Mutating an antibody Fv against a bacterial short-chain dehydrogenase

A glutamate on a loop near the C-terminus is the most distinctive residue of this site on a bacterial short-chain dehydrogenase, and both chains of the starting antibody Fv reached it. All structures and effects on binding described here came from computation, not from experiment.

Target: MALLPHLKQGSKVANITSRMGSIADNGSGGYYGYRMSKAALNIASVSLAKDLLPKGVAVGIIHPGFVQTDMVGGAGDISADTAASRIKTRIDELTLETSGTFWHSNGEVLPW

Starting Fv: VH: QVQLQQSRAELARPGASVKMSCKASGYTSTIYFMQWVKQRPGQALEWIGYIDESSGTTKNNQKFKDKATLTADKSSSTAYMQLSSLTSDDSAVYYCARGFRMPKYWGQGTTLTVSS VL: DIVLTQSPAILSVTPGDSVSLSCRASQSIYIYLHWYQQRSHESPRLLITYAQFLASGIPSRFSGNGSGTDFTLNINSVETEDFGMYFCQQSENHPLTFGGGTKLEIK

The predicted pose of the binder on its target:
């Protein structure tokens, strides 16, 4: 909340979260701490979107995809460069109309 | 700039069905929602529903659940609305409009006249 | 369904007058209220989003305010091209609903 005085009409906030925080999409269980942290980020981001809407500030809530990183040994569906490009697209297209929506970086709307 | 071209005016008999189209061009977003709205003279605008053209998912106003069927052909950027079991109450101008949560960019409208 | 009640139904004015159009919701819709203009024989045109934000290309003589249940569209110094119908529309909940409209006409 320390950035609120610096946000103005046309500003955008993008929160990088995970589909693993989705309640509706949790078919496999497990990962309690990670899932809880991302679910908390999801709901906090929705509240932020509502609070910032009268100020003309849009909030994006974005799952990057299953990204290939050194930590997972190259496993993953997409490269880090692809994920970064897709995230940039979501931010570029983010508007007040789409504020508070849970997105996959590929443009799909994700369930909560 | 988004442009929406709707199909030509329709004249139909009671009990028939019609299918009207809405072709989008100039659209640069990956969000492909198409809204449909009915306007009768002297009455408020009525929201019929939307289709998410990327997934085929629809949401209909309950009032139009058995009246209007929304479909799309993503490859041609064309949305369709079929109205069935027509009555004189279906005579109206029907608009398509691009917009995720509200009609934002409107087509020119398709006039439907249902007469015996 | 959320009912939007617009008043007055008809507003007769002379170009140069400033006017306010009212839209009231049957329940709170926060700021999820949008305004449209429809000139005779034309499609609706988006004017204001989320109670207060001007849509692209809309002149600054239009403004909006309100939240909750009571909303106002203001037109400062009405111009001849401003005559026509004005509708409010809510996007808080489905079904999306429209007000009955206010006709702005020349006196």
């Amino acid at each position: 909340m320390a950035l609120l005085p610096h946000l103005k009409q046309g500003s955008k906030v993008a929160n990088i979260t995970s589909r693993m925080g989705s309640i509706a999409d949790n078919g496999s269980g497990g990962y309690y701490g990670y899932r809880m942290s991302k679910a908390a980020l999801n709901i906090a981001s929705v509240s932020l979107a509502k609070d910032l809407l009268p100020k003309g500030v849009a909030v994006g809530i974005i799952h990057p995809g299953f990204v290939q990183t050194d930590m997972v040994g190259g496993a993953g569906d997409i490269s880090a460069d692809t994920a970064a490009s897709r995230i940039k697209t979501r931010i570029d297209e983010l508007t007040l109309e789409t504020s508070g929506t849970f997105w996959h970086s590929n443009g799909e709307v994700l369930p909560w | 700039q988004v442009q929406l071209q709707q199909s030509r005016a329709e004249l139909a008999r009671p009990g028939a069905s019609v299918k009207m189209s809405c072709k989008a061009s100039g659209y640069t977003s990956t969000i492909y929602f198409m809204q449909w709205v009915k306007q009768r003279p002297g009455q408020a605008l009525e929201w019929i529903g939307y289709i998410d053209e990327s997934s085929g998912t629809t949401k209909n106003n309950q009032k139009f659940k058995d009246k209007a069927t929304l479909t799309a052909d993503k490859s041609s950027s064309t949305a369709y609305m079929q109205l069935s079991s027509l009555t004189s109450d279906d005579s109206a101008v029907y608009y398509c409009a691009r917009g995720f949560r509200m009609p934002k960019y409107w087509g020119q409208g398709t006039t439907l006249t249902v007469s015996s | 369904d959320i009912v939007l009640t617009q008043s007055p139904a008809i507003l007769s004015v002379t170009p140069g007058d400033s006017v306010s159009l009212s839209c009231r919701a049957s329940q709170s819709i926060y700021i999820y209220l949008h305004w449209y203009q429809q000139r005779s024989h034309e499609s609706p045109r988006l004017l204001i989003t989320y109670a207060q934000f001007l849509a692209s290309g809309i002149p600054s003589r239009f403004s909006g305010n309100g939240s909750g249940t009571d909303f106002t569209l203001n037109i400062n110094s009405v111009e001849t091209e401003d005559f026509g119908m004005y509708f409010c529309q809510q996007s808080e909940n489905h079904p999306l609903t429209f007000g009955g409209g206010t006709k702005l006409e020349i006196k």

Antibody residues and mutations are marked HC (heavy chain) or LC (light chain), and unmarked residues belong to the target. Numbering is sequential along each chain, not by an antibody scheme.

At the start, CDR-H3 lay along that glutamate, E97, and nearby T98, T101 and W103. CDR-H1 met the helical residues R90 and E93. The light chain covered a largely nonpolar patch of L53, P54 and L96, with K50 at its edge.

(1) LC Q52→M changed a CDR-L2 glutamine that hydrogen-bonded to the backbone of P54. Predicted binding by this mutant resembled that of the starting design, which was kept. Methionine rested against P54 instead, so a nonpolar contact apparently served about as well as the hydrogen bond.

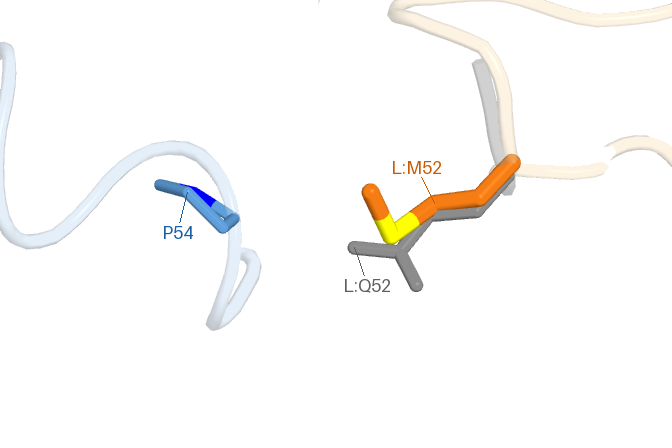
LC Q52→M beside P54, with the old side chain gray, the new one orange and the target blue. Each close-up shows one of several predicted models, with close polar atoms joined by dashes; a bond that most other predictions lack is treated as absent in the text.

(2) LC F53→E replaced a CDR-L2 ring that lay against Q9, P54, G56 and L96. Taken alone, this mutation was predicted to make binding far weaker, and it was dropped. No reliable pose emerged, so the new contacts were unknown. A carboxylate is costly to strip of water and would probably be a poor cover for proline and leucine.

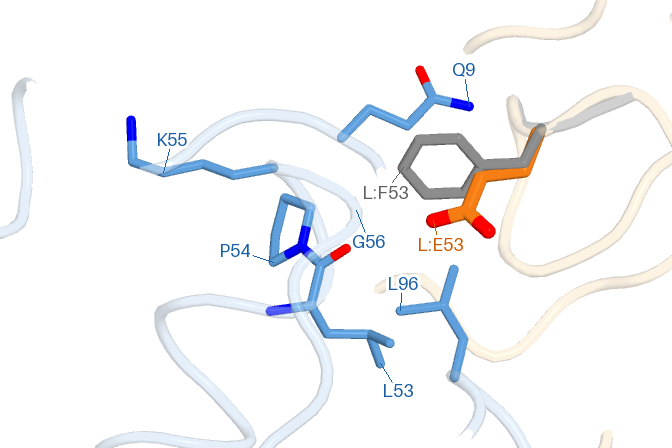
LC F53→E laid onto the earlier design's pose, with Q9, L53, P54, K55, G56 and L96.

(3) HC D52→N/T57→K/M102→F combined two CDR-H2 positions that had no consistent target contact with a CDR-H3 methionine lying against E97. With all three in place, predicted affinity rose, and this became the best design so far. HC F102 still lay against E97, and the other two still made no lasting contact. Losing a negative charge and adding a positive one may have suited this acidic stretch of the target, or the ring may have fitted better. No single mutation could be credited.

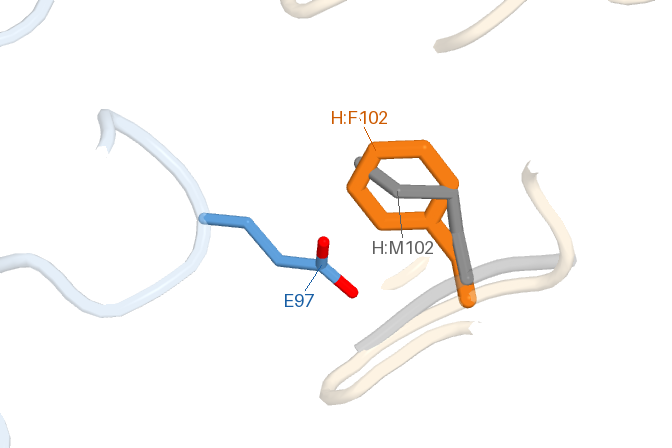
HC M102→F beside E97.

(4) HC T30→G/HC F100→H/LC Y50→L touched three parts of the interface. HC T30 had hydrogen-bonded to R90 and E93. HC F100 had lain against E97, T98, T101, W103 and V109, with a backbone hydrogen bond to E97. LC Y50 had contacted L53, L96 and E97 and hydrogen-bonded to the L96 backbone. For this mutant, computed affinity declined sharply, and it was discarded. Glycine offered only a backbone bond to E93. Histidine gained a bond to T101 but lost V109 and the backbone bond, while leucine kept only its nonpolar contacts with L53 and L96. HC R101 also let go of E97. The accumulated loss of hydrogen bonds, especially around E97, was the likely cause.

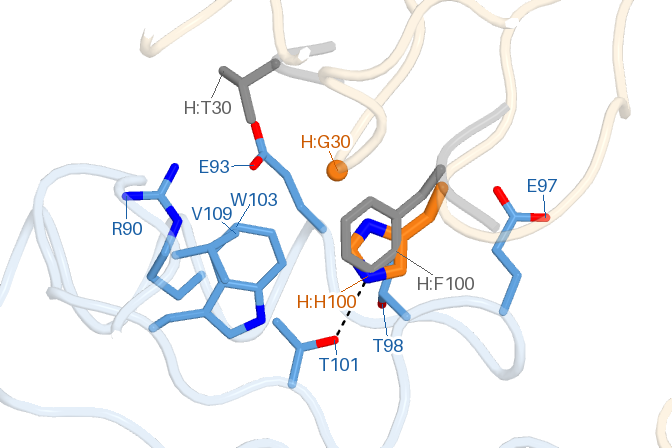
HC F100→H and HC T30→G with R90, E93, E97, T98, T101, W103 and V109.

(5) HC T30→S/R101→Y altered the threonine bonded to R90 and E93, together with a CDR-H3 arginine that lay against E97 and hydrogen-bonded to T101 and the backbones of E97 and S99. I read the prediction as a loss for binding, and the pair was not kept. Serine held no consistent contact despite its hydroxyl, hinting that threonine's methyl helped to position that group. Tyrosine kept the contact with E97 and the bond to T101 but lost the backbone bonds. Either change could have been responsible.

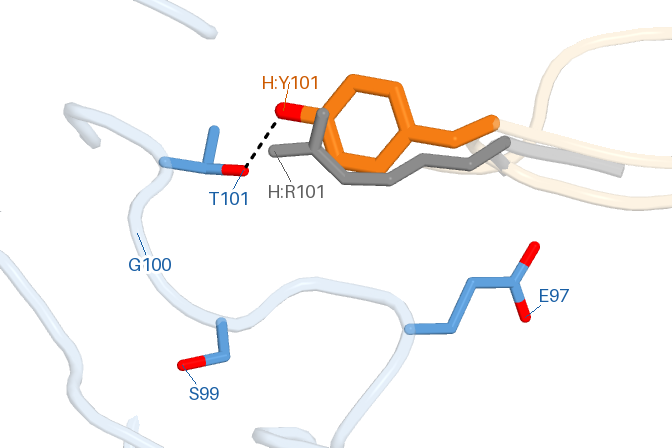
HC R101→Y with E97, S99, G100 and T101.

(6) LC Q52→F returned to the glutamine bonded to the P54 backbone. Here, predicted binding stayed about level, and the glutamine was retained. The ring only grazed P54, while HC F102 picked up a backbone hydrogen bond to E97. With methionine tolerated too, this position seemed to contribute little.

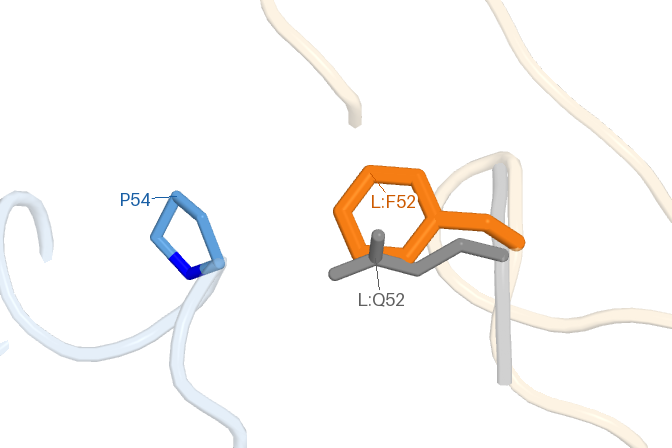
LC Q52→F beside P54.

(7) HC T30→N/F100→N/R101→N replaced the partner of R90 and E93 and two CDR-H3 residues that gripped the E97 loop. Modelled binding by this mutant trailed far behind that of the best design so far, and it was set aside. The complex could not be placed with confidence. Asparagine has neither the broad face of phenylalanine nor the reach and charge of arginine, so several supports probably went at once.

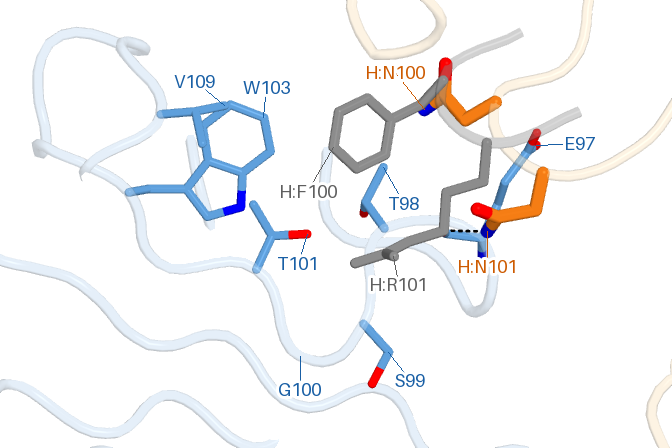
HC F100→N and HC R101→N with the target stretch from E97 to T101, plus W103 and V109.

(8) HC R101→D changed only the arginine bonded to E97, S99 and T101. On its own, this mutation was expected to loosen binding, and the arginine stayed. Aspartate made just a glancing contact with E97 and none of the hydrogen bonds. HC F100 also lost V109, and LC Y50 lost E97. A short acid probably could not reach the loop's acceptor oxygens or donate to them, and E97 may have repelled it.

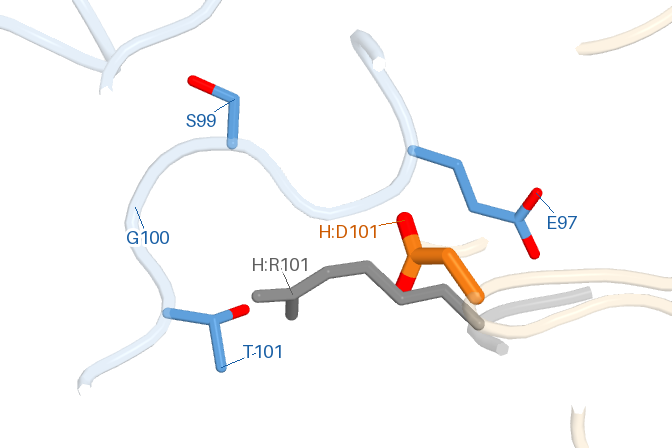
HC R101→D with E97, S99, G100 and T101.

(9) HC T30→K/G99→R exchanged the threonine bonded to R90 and E93 and a CDR-H3 glycine that only brushed E97. With both mutations, predicted affinity fell, and neither was carried forward. HC R99 did form a salt bridge with E97, but HC R101 lost part of its hold on that residue and HC F100 lost V109. The lysine left R90 and E93 for G107 and the backbone of N106. The new contacts apparently did not repay those they displaced.

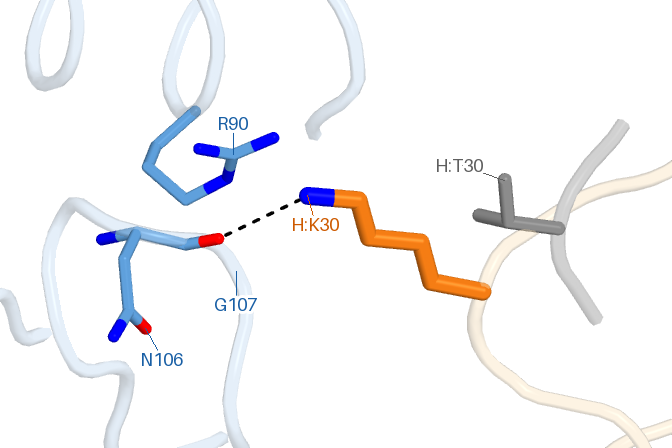
HC T30→K with R90, N106 and G107, the old binder laid onto the new pose.

(10) HC P103→A changed a CDR-H3 proline with no consistent target contact. For this mutant, computed affinity improved, making it the best design so far. Alanine made no lasting contact either, but its surroundings shifted. HC T30 gained T89, HC I31 gained G107 and HC F33 gained W103. Meanwhile HC F100 lost T98, LC F53 lost Q9, and a salt bridge between HC K104 and E97 disappeared. Removing proline's backbone constraint may have let the heavy chain settle more favorably.

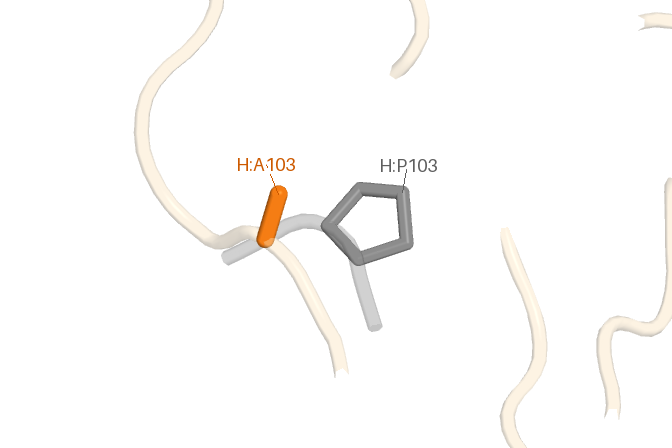
HC P103→A, with no target residue close enough to be drawn.

(11) HC I31→S/F100→Y altered a CDR-H1 isoleucine resting on G107 and the ring that now contacted E97, T101, W103 and V109. To my eye, the prediction was a loss for binding, and the pair was dropped. Serine merely skimmed E93. Tyrosine kept the backbone bond to E97 and most of the ring's contacts, but not W103. Both mutations made the surface more polar, and reduced nonpolar contact was a plausible explanation.

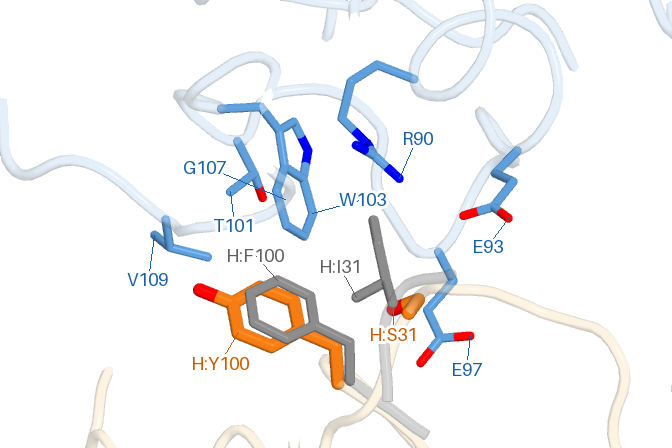
HC F100→Y and HC I31→S with R90, E93, E97, T101, W103, G107 and V109.

(12) HC I31→L/N52→D/K57→T changed the same isoleucine and restored the two original CDR-H2 residues. By now HC N52 hydrogen-bonded to the G107 backbone and HC K57 lay against E108. Predicted binding went down steeply, and the mutant was rejected. No dependable pose was found. Adding an acid and removing a lysine near E108 could have been electrostatically unfavorable, but the starting design had docked with both original residues, and leucine's different branching may also have mattered.

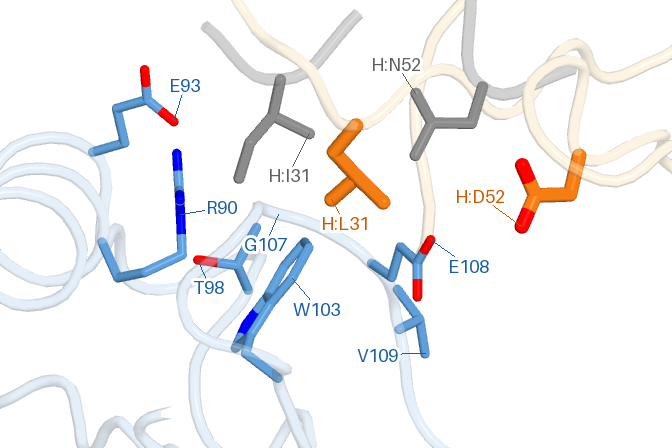
HC I31→L and HC N52→D with R90, E93, T98, W103, G107, E108 and V109.

(13) HC F100→Y/F102→N replaced two CDR-H3 rings, both against E97 and the first also against T101, W103 and V109. Computed binding by this mutant trailed that of the best design so far, so both phenylalanines stayed. Asparagine hydrogen-bonded to E97 through side chain and backbone, and LC F53 regained Q9. However, neither HC Y100 nor HC R101 now nestled against E97. The added hydrogen bonds seemingly did not make up for the lost close packing. Tyrosine at HC 100 had now appeared in two weaker predictions, though never alone.

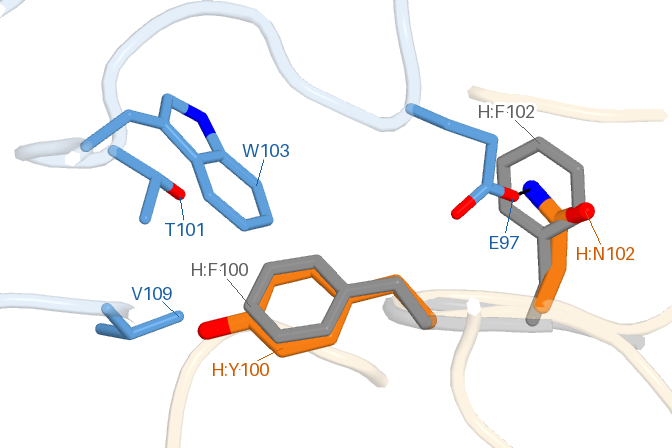
HC F100→Y and HC F102→N with E97, T101, W103 and V109.

(14) HC Y32→K/LC I31→L paired a CDR-H1 tyrosine lacking consistent target contact with a CDR-L1 isoleucine lying on L53 and P54. Taken together, they were predicted to tighten binding, and this became the best design so far. Lysine made no lasting contact and leucine kept the same two partners, while HC I31 lost G107 and HC F33 lost V109. The contacts did not explain the gain. A better leucine fit or added positive charge near an acidic surface were both possible.

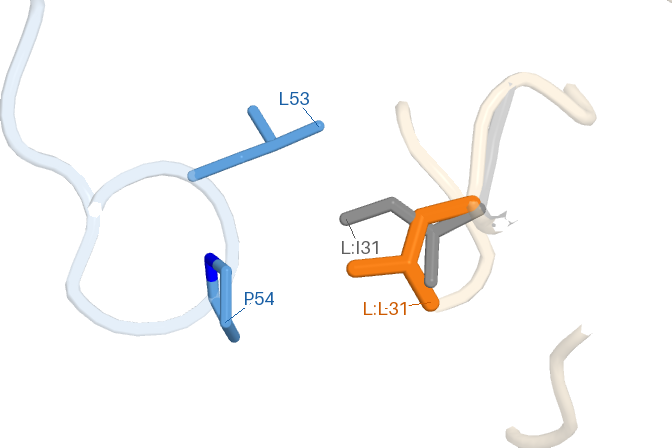
LC I31→L against L53 and P54.

(15) HC S55→G/LC E92→L removed a CDR-H2 hydroxyl bonded to E108 and a CDR-L3 glutamate that only grazed K50. With this pair, expected affinity held about steady, and the best design so far was unchanged. Glycine bonded to E108 through its backbone, and HC I31 and HC N52 regained G107, which may have compensated for the hydroxyl. Leucine found no lasting partner.

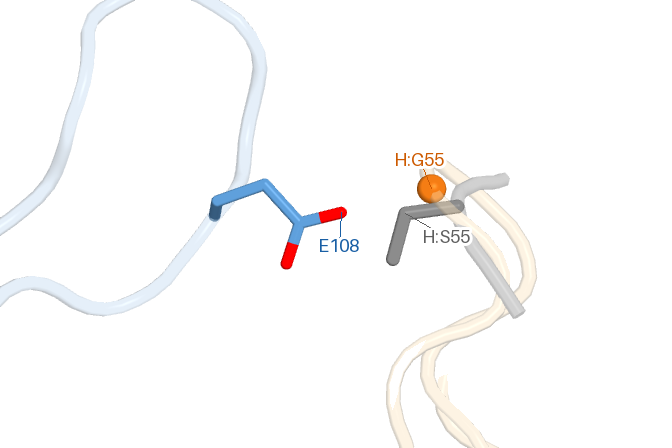
HC S55→G beside E108.

(16) LC L31→W enlarged the leucine lying on L53 and P54. For this mutant, predicted affinity declined, and leucine was kept. Tryptophan touched P54 but lost L53, and neighboring LC Y30 lost both its contact with K50 and its hydrogen bond to that residue's backbone. The indole was probably too bulky for a spot that had accommodated isoleucine and leucine.

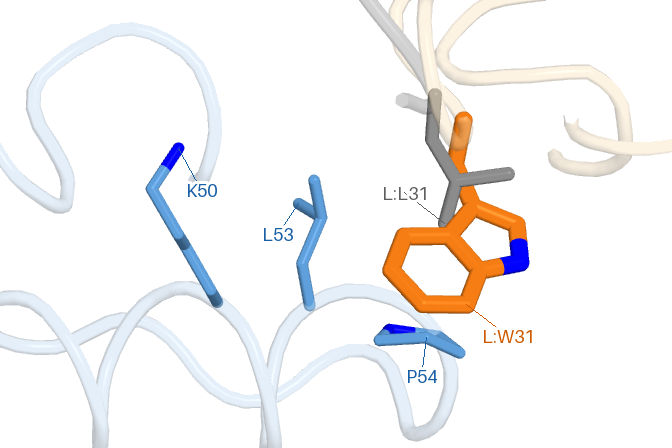
LC L31→W with K50, L53 and P54.

The best design overall was mutant 14, carrying HC Y32→K/D52→N/T57→K/M102→F/P103→A and LC I31→L. It was predicted to bind far better than the starting Fv, with a confidently modelled interface.

Final Fv: VH: QVQLQQSRAELARPGASVKMSCKASGYTSTIKFMQWVKQRPGQALEWIGYINESSGKTKNNQKFKDKATLTADKSSSTAYMQLSSLTSDDSAVYYCARGFRFAKYWGQGTTLTVSS VL: DIVLTQSPAILSVTPGDSVSLSCRASQSIYLYLHWYQQRSHESPRLLITYAQFLASGIPSRFSGNGSGTDFTLNINSVETEDFGMYFCQQSENHPLTFGGGTKLEIK

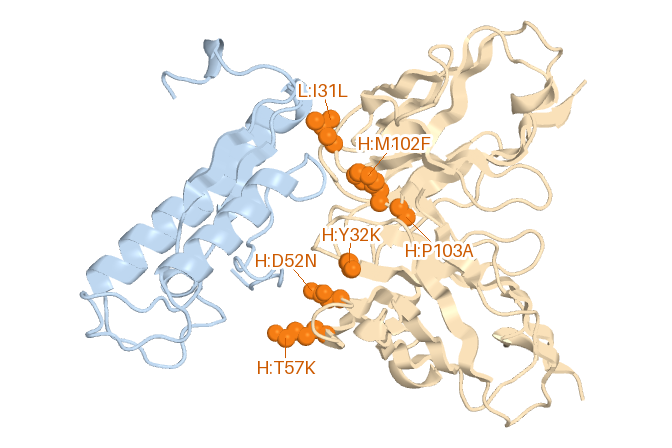
The final complex, with the target pale blue, the binder pale orange and the side chains that differ from the start as orange spheres.

Around E97, the predictions favored a CDR-H3 that combined close packing with hydrogen bonds to the target backbone. That meant phenylalanine at HC 100 against T101, W103 and V109, arginine at HC 101, and phenylalanine at HC 102, with alanine in place of proline at HC 103. Beside this core, they favored threonine at HC 30 for R90 and E93, and nonpolar HC I31 and HC F33 against W103. E108 was met by HC N52, HC S55 and HC K57, although the serine appeared replaceable. Several of these preferences, like that for HC K32, rested only on combined mutations.

On the light chain, the predictions favored covering the L53, P54 and L96 patch with a medium aliphatic side chain at LC 31 and aromatic rings at LC 50 and LC 53, while LC Y30 and LC Y32 hydrogen-bonded to K50. LC 52 was permissive. The things to avoid were an acid at HC 101 or LC 53, excess bulk at LC 31, and new polar contacts made at the expense of the existing fit around E97.